# Tuning a nanobody against an AMP-binding enzyme domain

The target was an AMP-binding enzyme C-terminal domain-containing protein from Pseudomonadota. The nanobody's site spanned a short stretch of helix, neighboring strands and several loops.

Target sequence: MSLFEEGGYINRLPARRSLAVLIEHNAIAQCAVIGVNDERMGEVGCAYIVRIPDQTIDDAELISWCRTRMANYKVPRYVRFIDQMPVNASNKIIKAQLSDHFSAQMDVV

Starting nanobody: EVQLVESGGGLVQAGGSLRLSCVASGITSNFFVAAWYRQPPGNERDWVATINGDFTKYADSVKGRFTVSRDNAKNTLYLQMNSLEPEDTATYYCWDGNLRIWGQGTLVTVSS

Numbering runs sequentially along each chain, without an antibody scheme. All structures were computed, and every outcome came from comparing predicted interfaces rather than from measurement. Each step made one substitution in the working design, the best nanobody up to that point.

## Step 1: valine 33 to phenylalanine

Val33, in CDR1, rested against the target's Ala29 and Gln30. The substitution was predicted to diminish binding sharply. No reliable complex emerged, perhaps because the ring was too large for this spot.

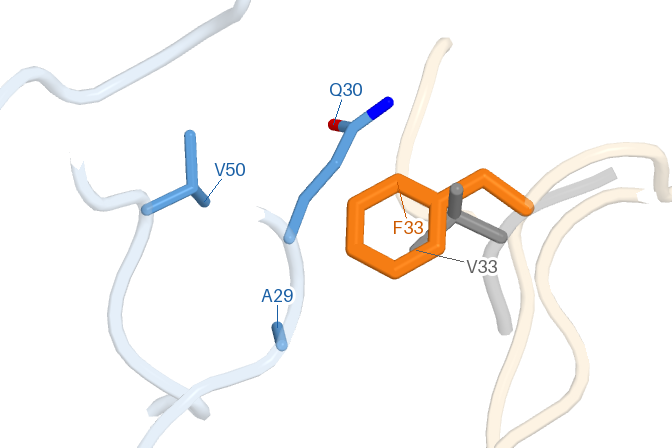
Valine 33 to phenylalanine near Ala29, Gln30 and Val50, with the old side chain gray, the new one orange and target residues blue. These views use one predicted model apiece and draw its polar contacts as dashes; the text follows the consensus of the predictions, so the two can differ.

## Step 2: arginine 100 to asparagine

In CDR3, Arg100 lay against the target's Asp83 and hydrogen-bonded to its backbone. Predicted affinity was far lower with asparagine. The binder's placement became uncertain, and the short side chain may have been unable to reach that backbone.

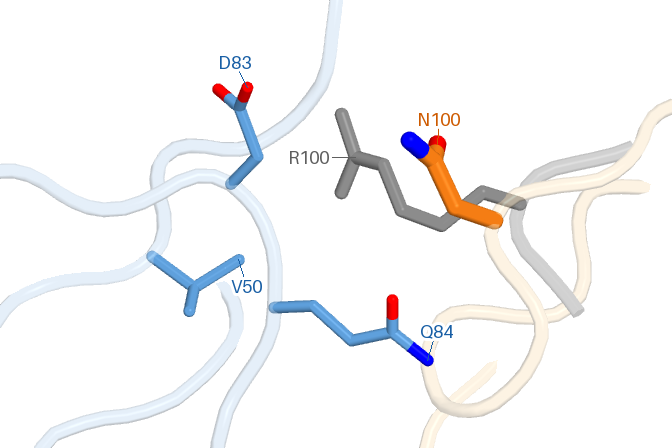
Arginine 100 to asparagine beside target Val50, Asp83 and Gln84.

## Step 3: lysine 57 to tryptophan

Lys57 of CDR2 hydrogen-bonded to the target backbone at Ile23, His25 and Ile28, and touched Asn26. Tryptophan underperformed badly in silico, yielding no trustworthy arrangement. A lysine ammonium group can serve several carbonyls at once, which a rigid indole probably could not imitate.

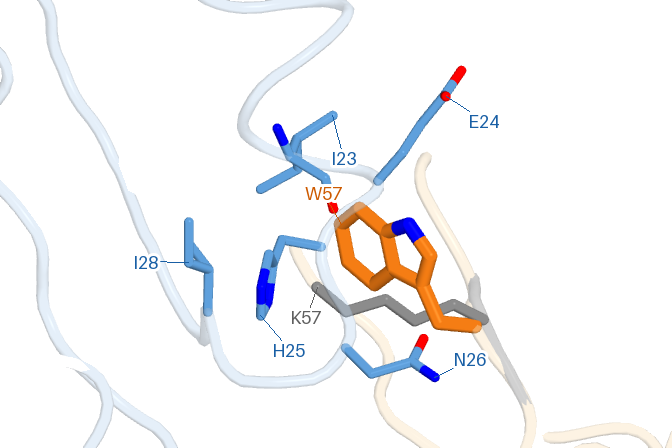
Lysine 57 to tryptophan, overlaid on the earlier pose, with target Ile23 through Asn26 and Ile28.

## Step 4: arginine 100 to glutamine

Arg100 still leaned on the target's Asp83 and bonded to its backbone. Glutamine was predicted to boost binding and joined the working design. It kept the hydrogen bond without the packing, so positive charge seemed dispensable. Being one carbon longer than asparagine may have given it sufficient reach.

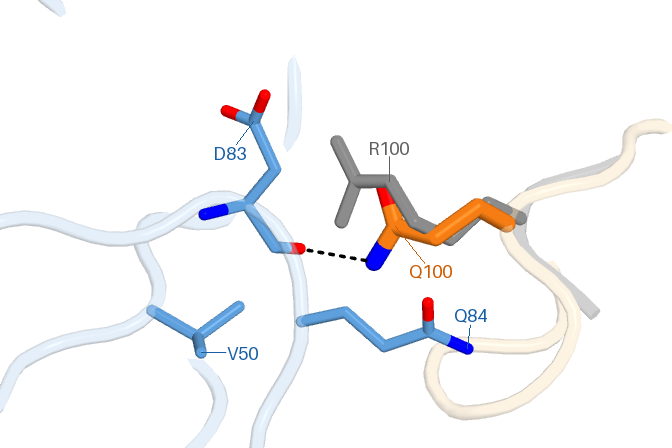
Arginine 100 to glutamine beside target Val50, Asp83 and Gln84.

## Step 5: asparagine 30 to leucine

Asn30, in CDR1, only grazed the target's Asn91. This substitution was expected to hurt and was dropped. Leucine made no lasting contact, suggesting that a polar group suited this neighbor better.

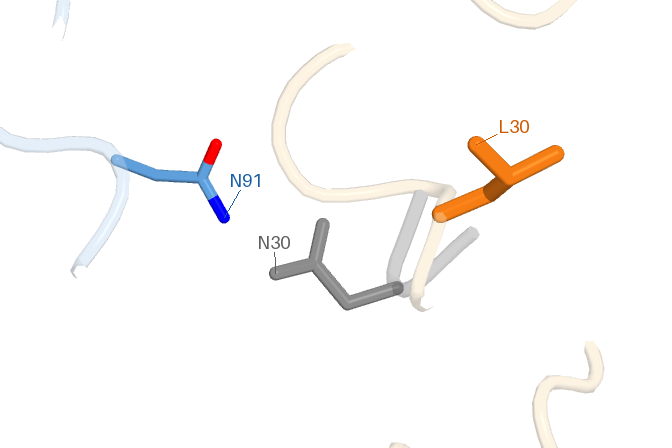
Asparagine 30 to leucine near target Asn91.

## Step 6: phenylalanine 32 to tyrosine

The CDR1 residue Phe32 sat against the target's Asn91. Predicted affinity was essentially unchanged, so phenylalanine stayed. Tyrosine made the same contact, its hydroxyl apparently adding nothing.

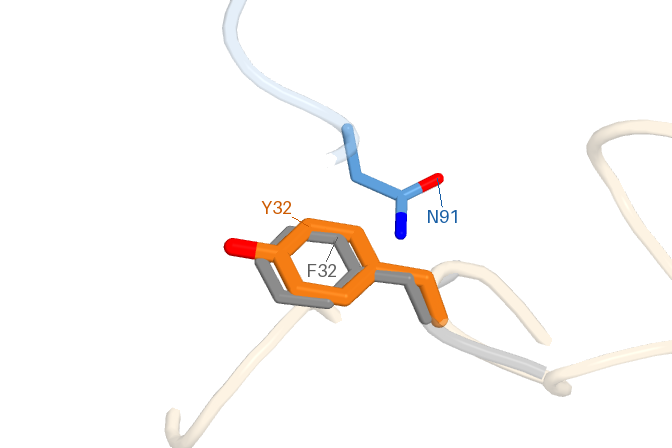
Phenylalanine 32 to tyrosine beside target Asn91.

## Step 7: valine 33 to leucine

Val33 was nestled against the target's Ala29 and Gln30. With leucine, predicted affinity was much lower, and no dependable binding geometry was found. Together with phenylalanine, this suggested a snug space that suited a small, beta-branched residue.

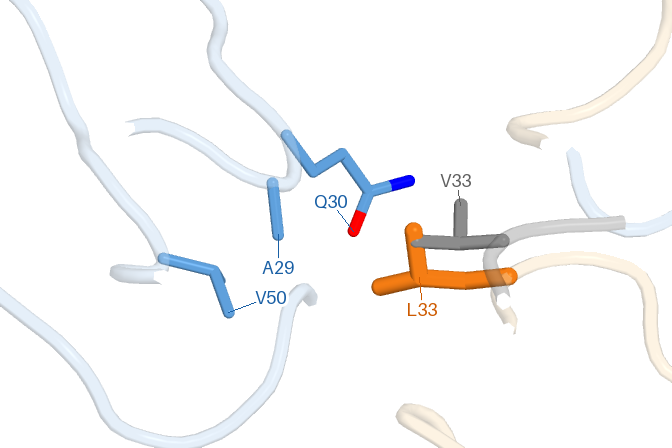
Valine 33 to leucine near target Ala29, Gln30 and Val50.

## Step 8: asparagine 98 to glutamine

Asn98, in CDR3, bonded through its backbone to the target's Gln84 and also hydrogen-bonded to Asn91. Glutamine outperformed it in silico and was carried forward alongside Gln100. The Gln84 bond persisted while the Asn91 bond was absent from this model, so the contacts did not explain the gain.

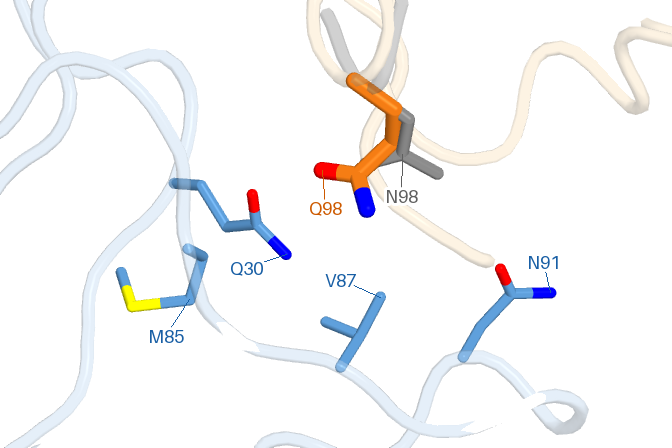
Asparagine 98 to glutamine among target Gln30, Met85, Val87 and Asn91.

## Step 9: phenylalanine 32 to tyrosine

This substitution recurred with Gln98 in place and Phe32 still against the target's Asn91. The two versions performed about equally in silico, and phenylalanine remained. Tyrosine again preserved the packing.

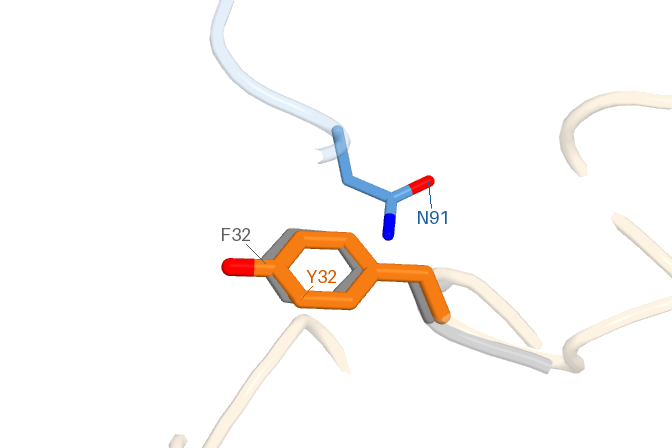
Phenylalanine 32 to tyrosine next to target Asn91.

## Step 10: threonine 50 to leucine

Thr50 of CDR2 just brushed the target's Ile52. Leucine was expected to hurt considerably. It pressed against the target's Ile23 and Ala29, and binder Tyr37 gained contact with Ile52. However, the binder's Val33, Trp47 and Trp95 lost their packing against Ala29, Asn26 and Ile52, respectively. The extra bulk probably displaced neighbors that already fitted well.

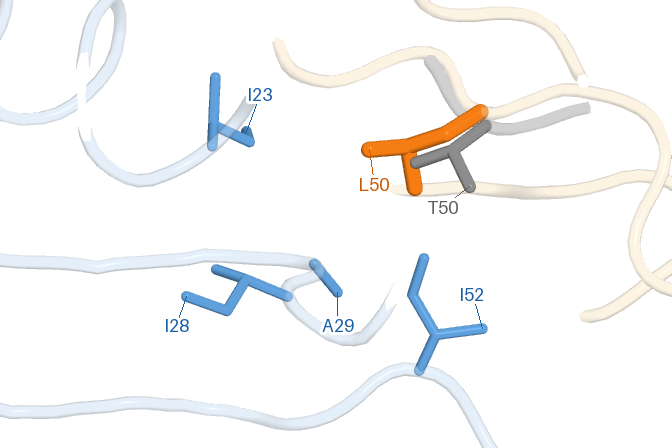
Threonine 50 to leucine among target Ile23, Ile28, Ala29 and Ile52.

## Step 11: phenylalanine 32 to threonine

Phe32 laid its ring against the target's Asn91. Predicted affinity was far lower for threonine, which scarcely reached that residue. Losing a large hydrophobic side chain may also have unsettled CDR1.

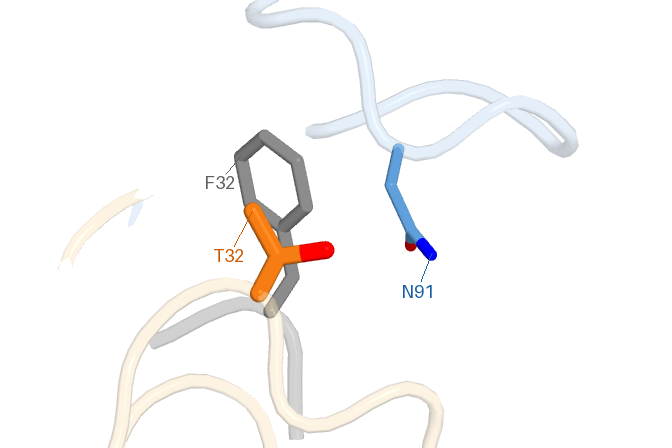
Phenylalanine 32 to threonine near target Asn91.

## Step 12: glycine 97 to asparagine

Gly97, in CDR3, had no consistent contact with the target. The variant underperformed in silico and was set aside, although Asn97 gained a bond from its backbone to the target's Gln84. The loop may have needed a conformation that glycine adopts more easily.

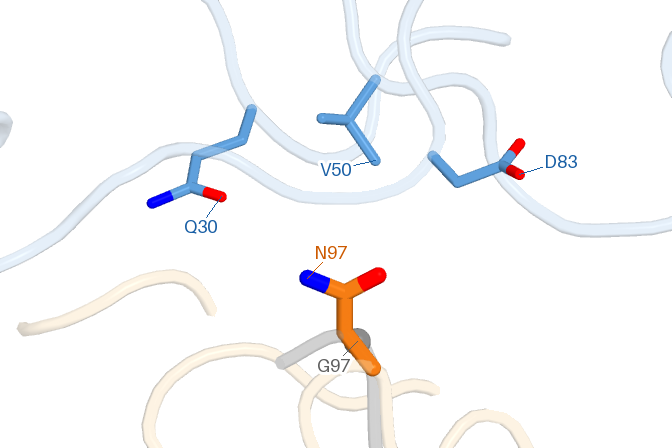
Glycine 97 to asparagine near target Gln30, Val50 and Asp83.

## Step 13: phenylalanine 55 to proline

Phe55 of CDR2 covered the target's helical Ile23 and Glu24. The substitution was predicted to diminish binding. Proline held neither contact, so lost packing was a likely cause, possibly compounded by its constrained backbone.

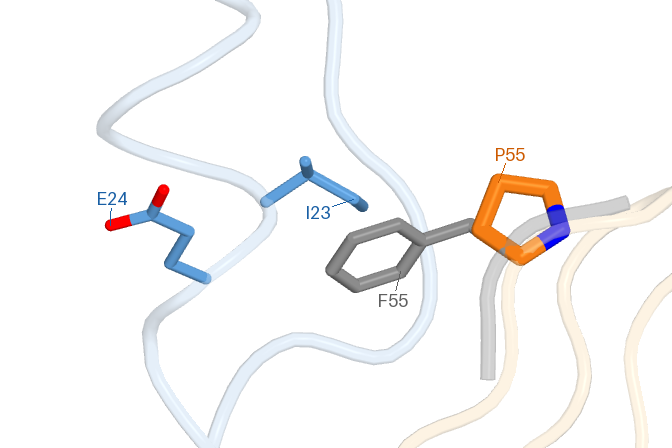
Phenylalanine 55 to proline beside target Ile23 and Glu24.

## Step 14: asparagine 52 to threonine

The binder's Asn52, in CDR2, hydrogen-bonded to the backbone of target Ala29. Predicted affinity was higher with threonine, which entered the working design. It retained that bond and added packing against the target's Ile23 and Gln30, plausibly because it offered both a hydroxyl and a methyl group.

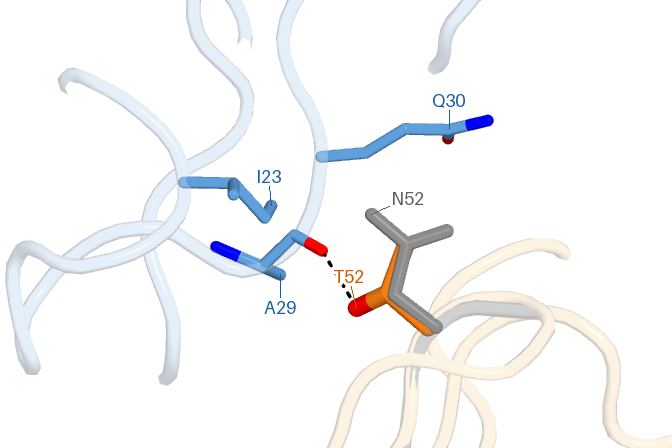
Asparagine 52 to threonine among target Ile23, Ala29 and Gln30.

## Step 15: threonine 52 to aspartate

Thr52 now bonded to the target's Ala29 backbone and fitted against Ile23 and Gln30. Aspartate was expected to hurt severely, and its complex could not be modelled with confidence. Unlike asparagine or threonine, a carboxylate cannot donate a hydrogen bond, and burying its charge was probably costly.

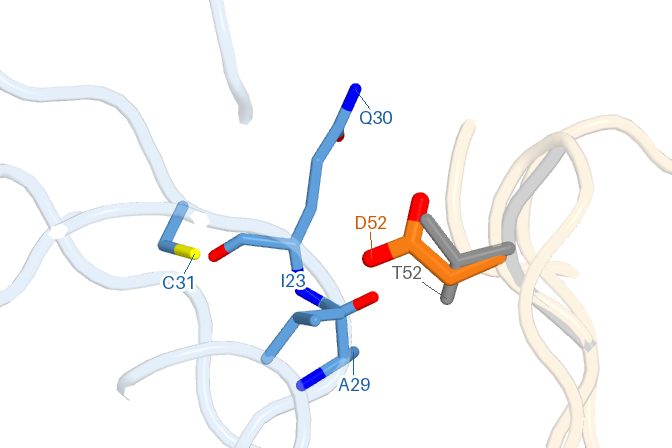
Threonine 52 to aspartate, overlaid on the earlier pose, with target Ile23, Ala29, Gln30 and Cys31.

## Step 16: threonine 50 to arginine

Thr50 lightly touched the target's Ala29 and Ile52. Arginine was predicted to diminish binding greatly. It hydrogen-bonded to the target backbone at Ile23, His25 and Ile28 and lay against Ile28. Meanwhile, binder Lys57 lost its bonds to Ile23 and His25, and Trp47 lost contact with Asn26. Arginine seemed to compete for a site already occupied and, like leucine, to crowd its neighbors.

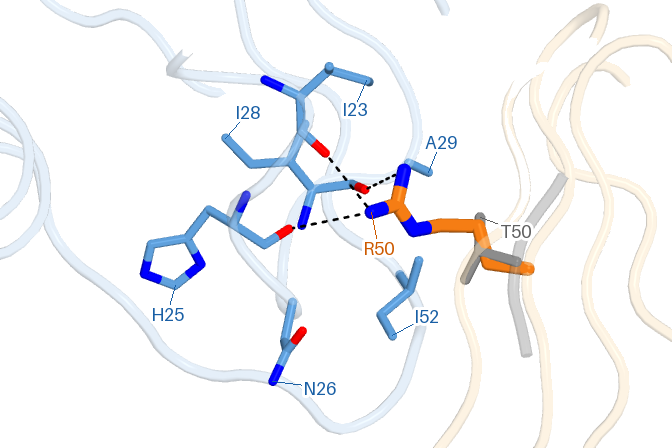
Threonine 50 to arginine among target Ile23, His25, Asn26, Ile28, Ala29 and Ile52.

## Step 17: phenylalanine 32 to leucine

Phe32 remained in contact with the target's Asn91. Leucine was expected to make little difference, so phenylalanine was kept. Like threonine, leucine hardly met Asn91, so that contact could not explain their different outcomes. Hydrophobic bulk, perhaps supporting the loop, seemed more important.

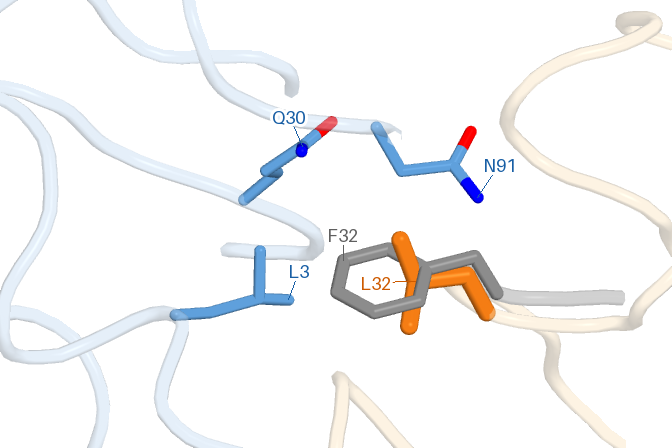
Phenylalanine 32 to leucine near target Leu3, Gln30 and Asn91.

## The final design

The best design came from step 14 and carried Thr52, Gln98 and Gln100. It far outperformed the starting nanobody in silico, with a confidently predicted interface. In this model, both Asn30 and Gln98 hydrogen-bonded to the target's Asn91.

Final nanobody: EVQLVESGGGLVQAGGSLRLSCVASGITSNFFVAAWYRQPPGNERDWVATITGDFTKYADSVKGRFTVSRDNAKNTLYLQMNSLEPEDTATYYCWDGQLQIWGQGTLVTVSS

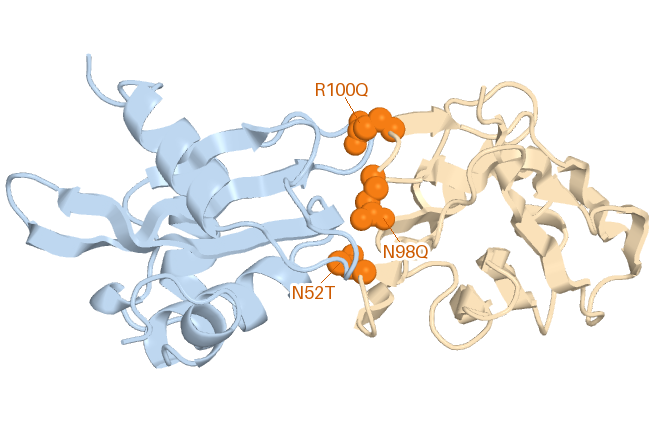
The final complex, with the target pale blue, the binder pale orange and the substituted side chains as orange spheres.

## What this target wants

The predictions favored hydrogen bonds to the target's backbone: lysine at binder position 57 for Ile23, His25 and Ile28, threonine at 52 for Ala29, and glutamine at 100 for Asp83. They also preferred glutamine at 98, whose own backbone met Gln84, along with a polar residue at 30 and glycine at 97.

For packing, the models favored compact valine at binder position 33, phenylalanine at 55 and a sizeable, largely hydrophobic residue at 32. The binder's Tyr37, Trp47, Trp95 and Trp102 covered the target's Ile52 and Pro53 region, and Arg45 formed a salt bridge with Asp54, though none of these was varied.

The predictions argued against extra bulk at binder positions 33, 50 and 57, negative charge at 52, proline at 55, and short polar side chains at 32 or 100. Above all, they disfavored new contacts that came at the expense of existing ones.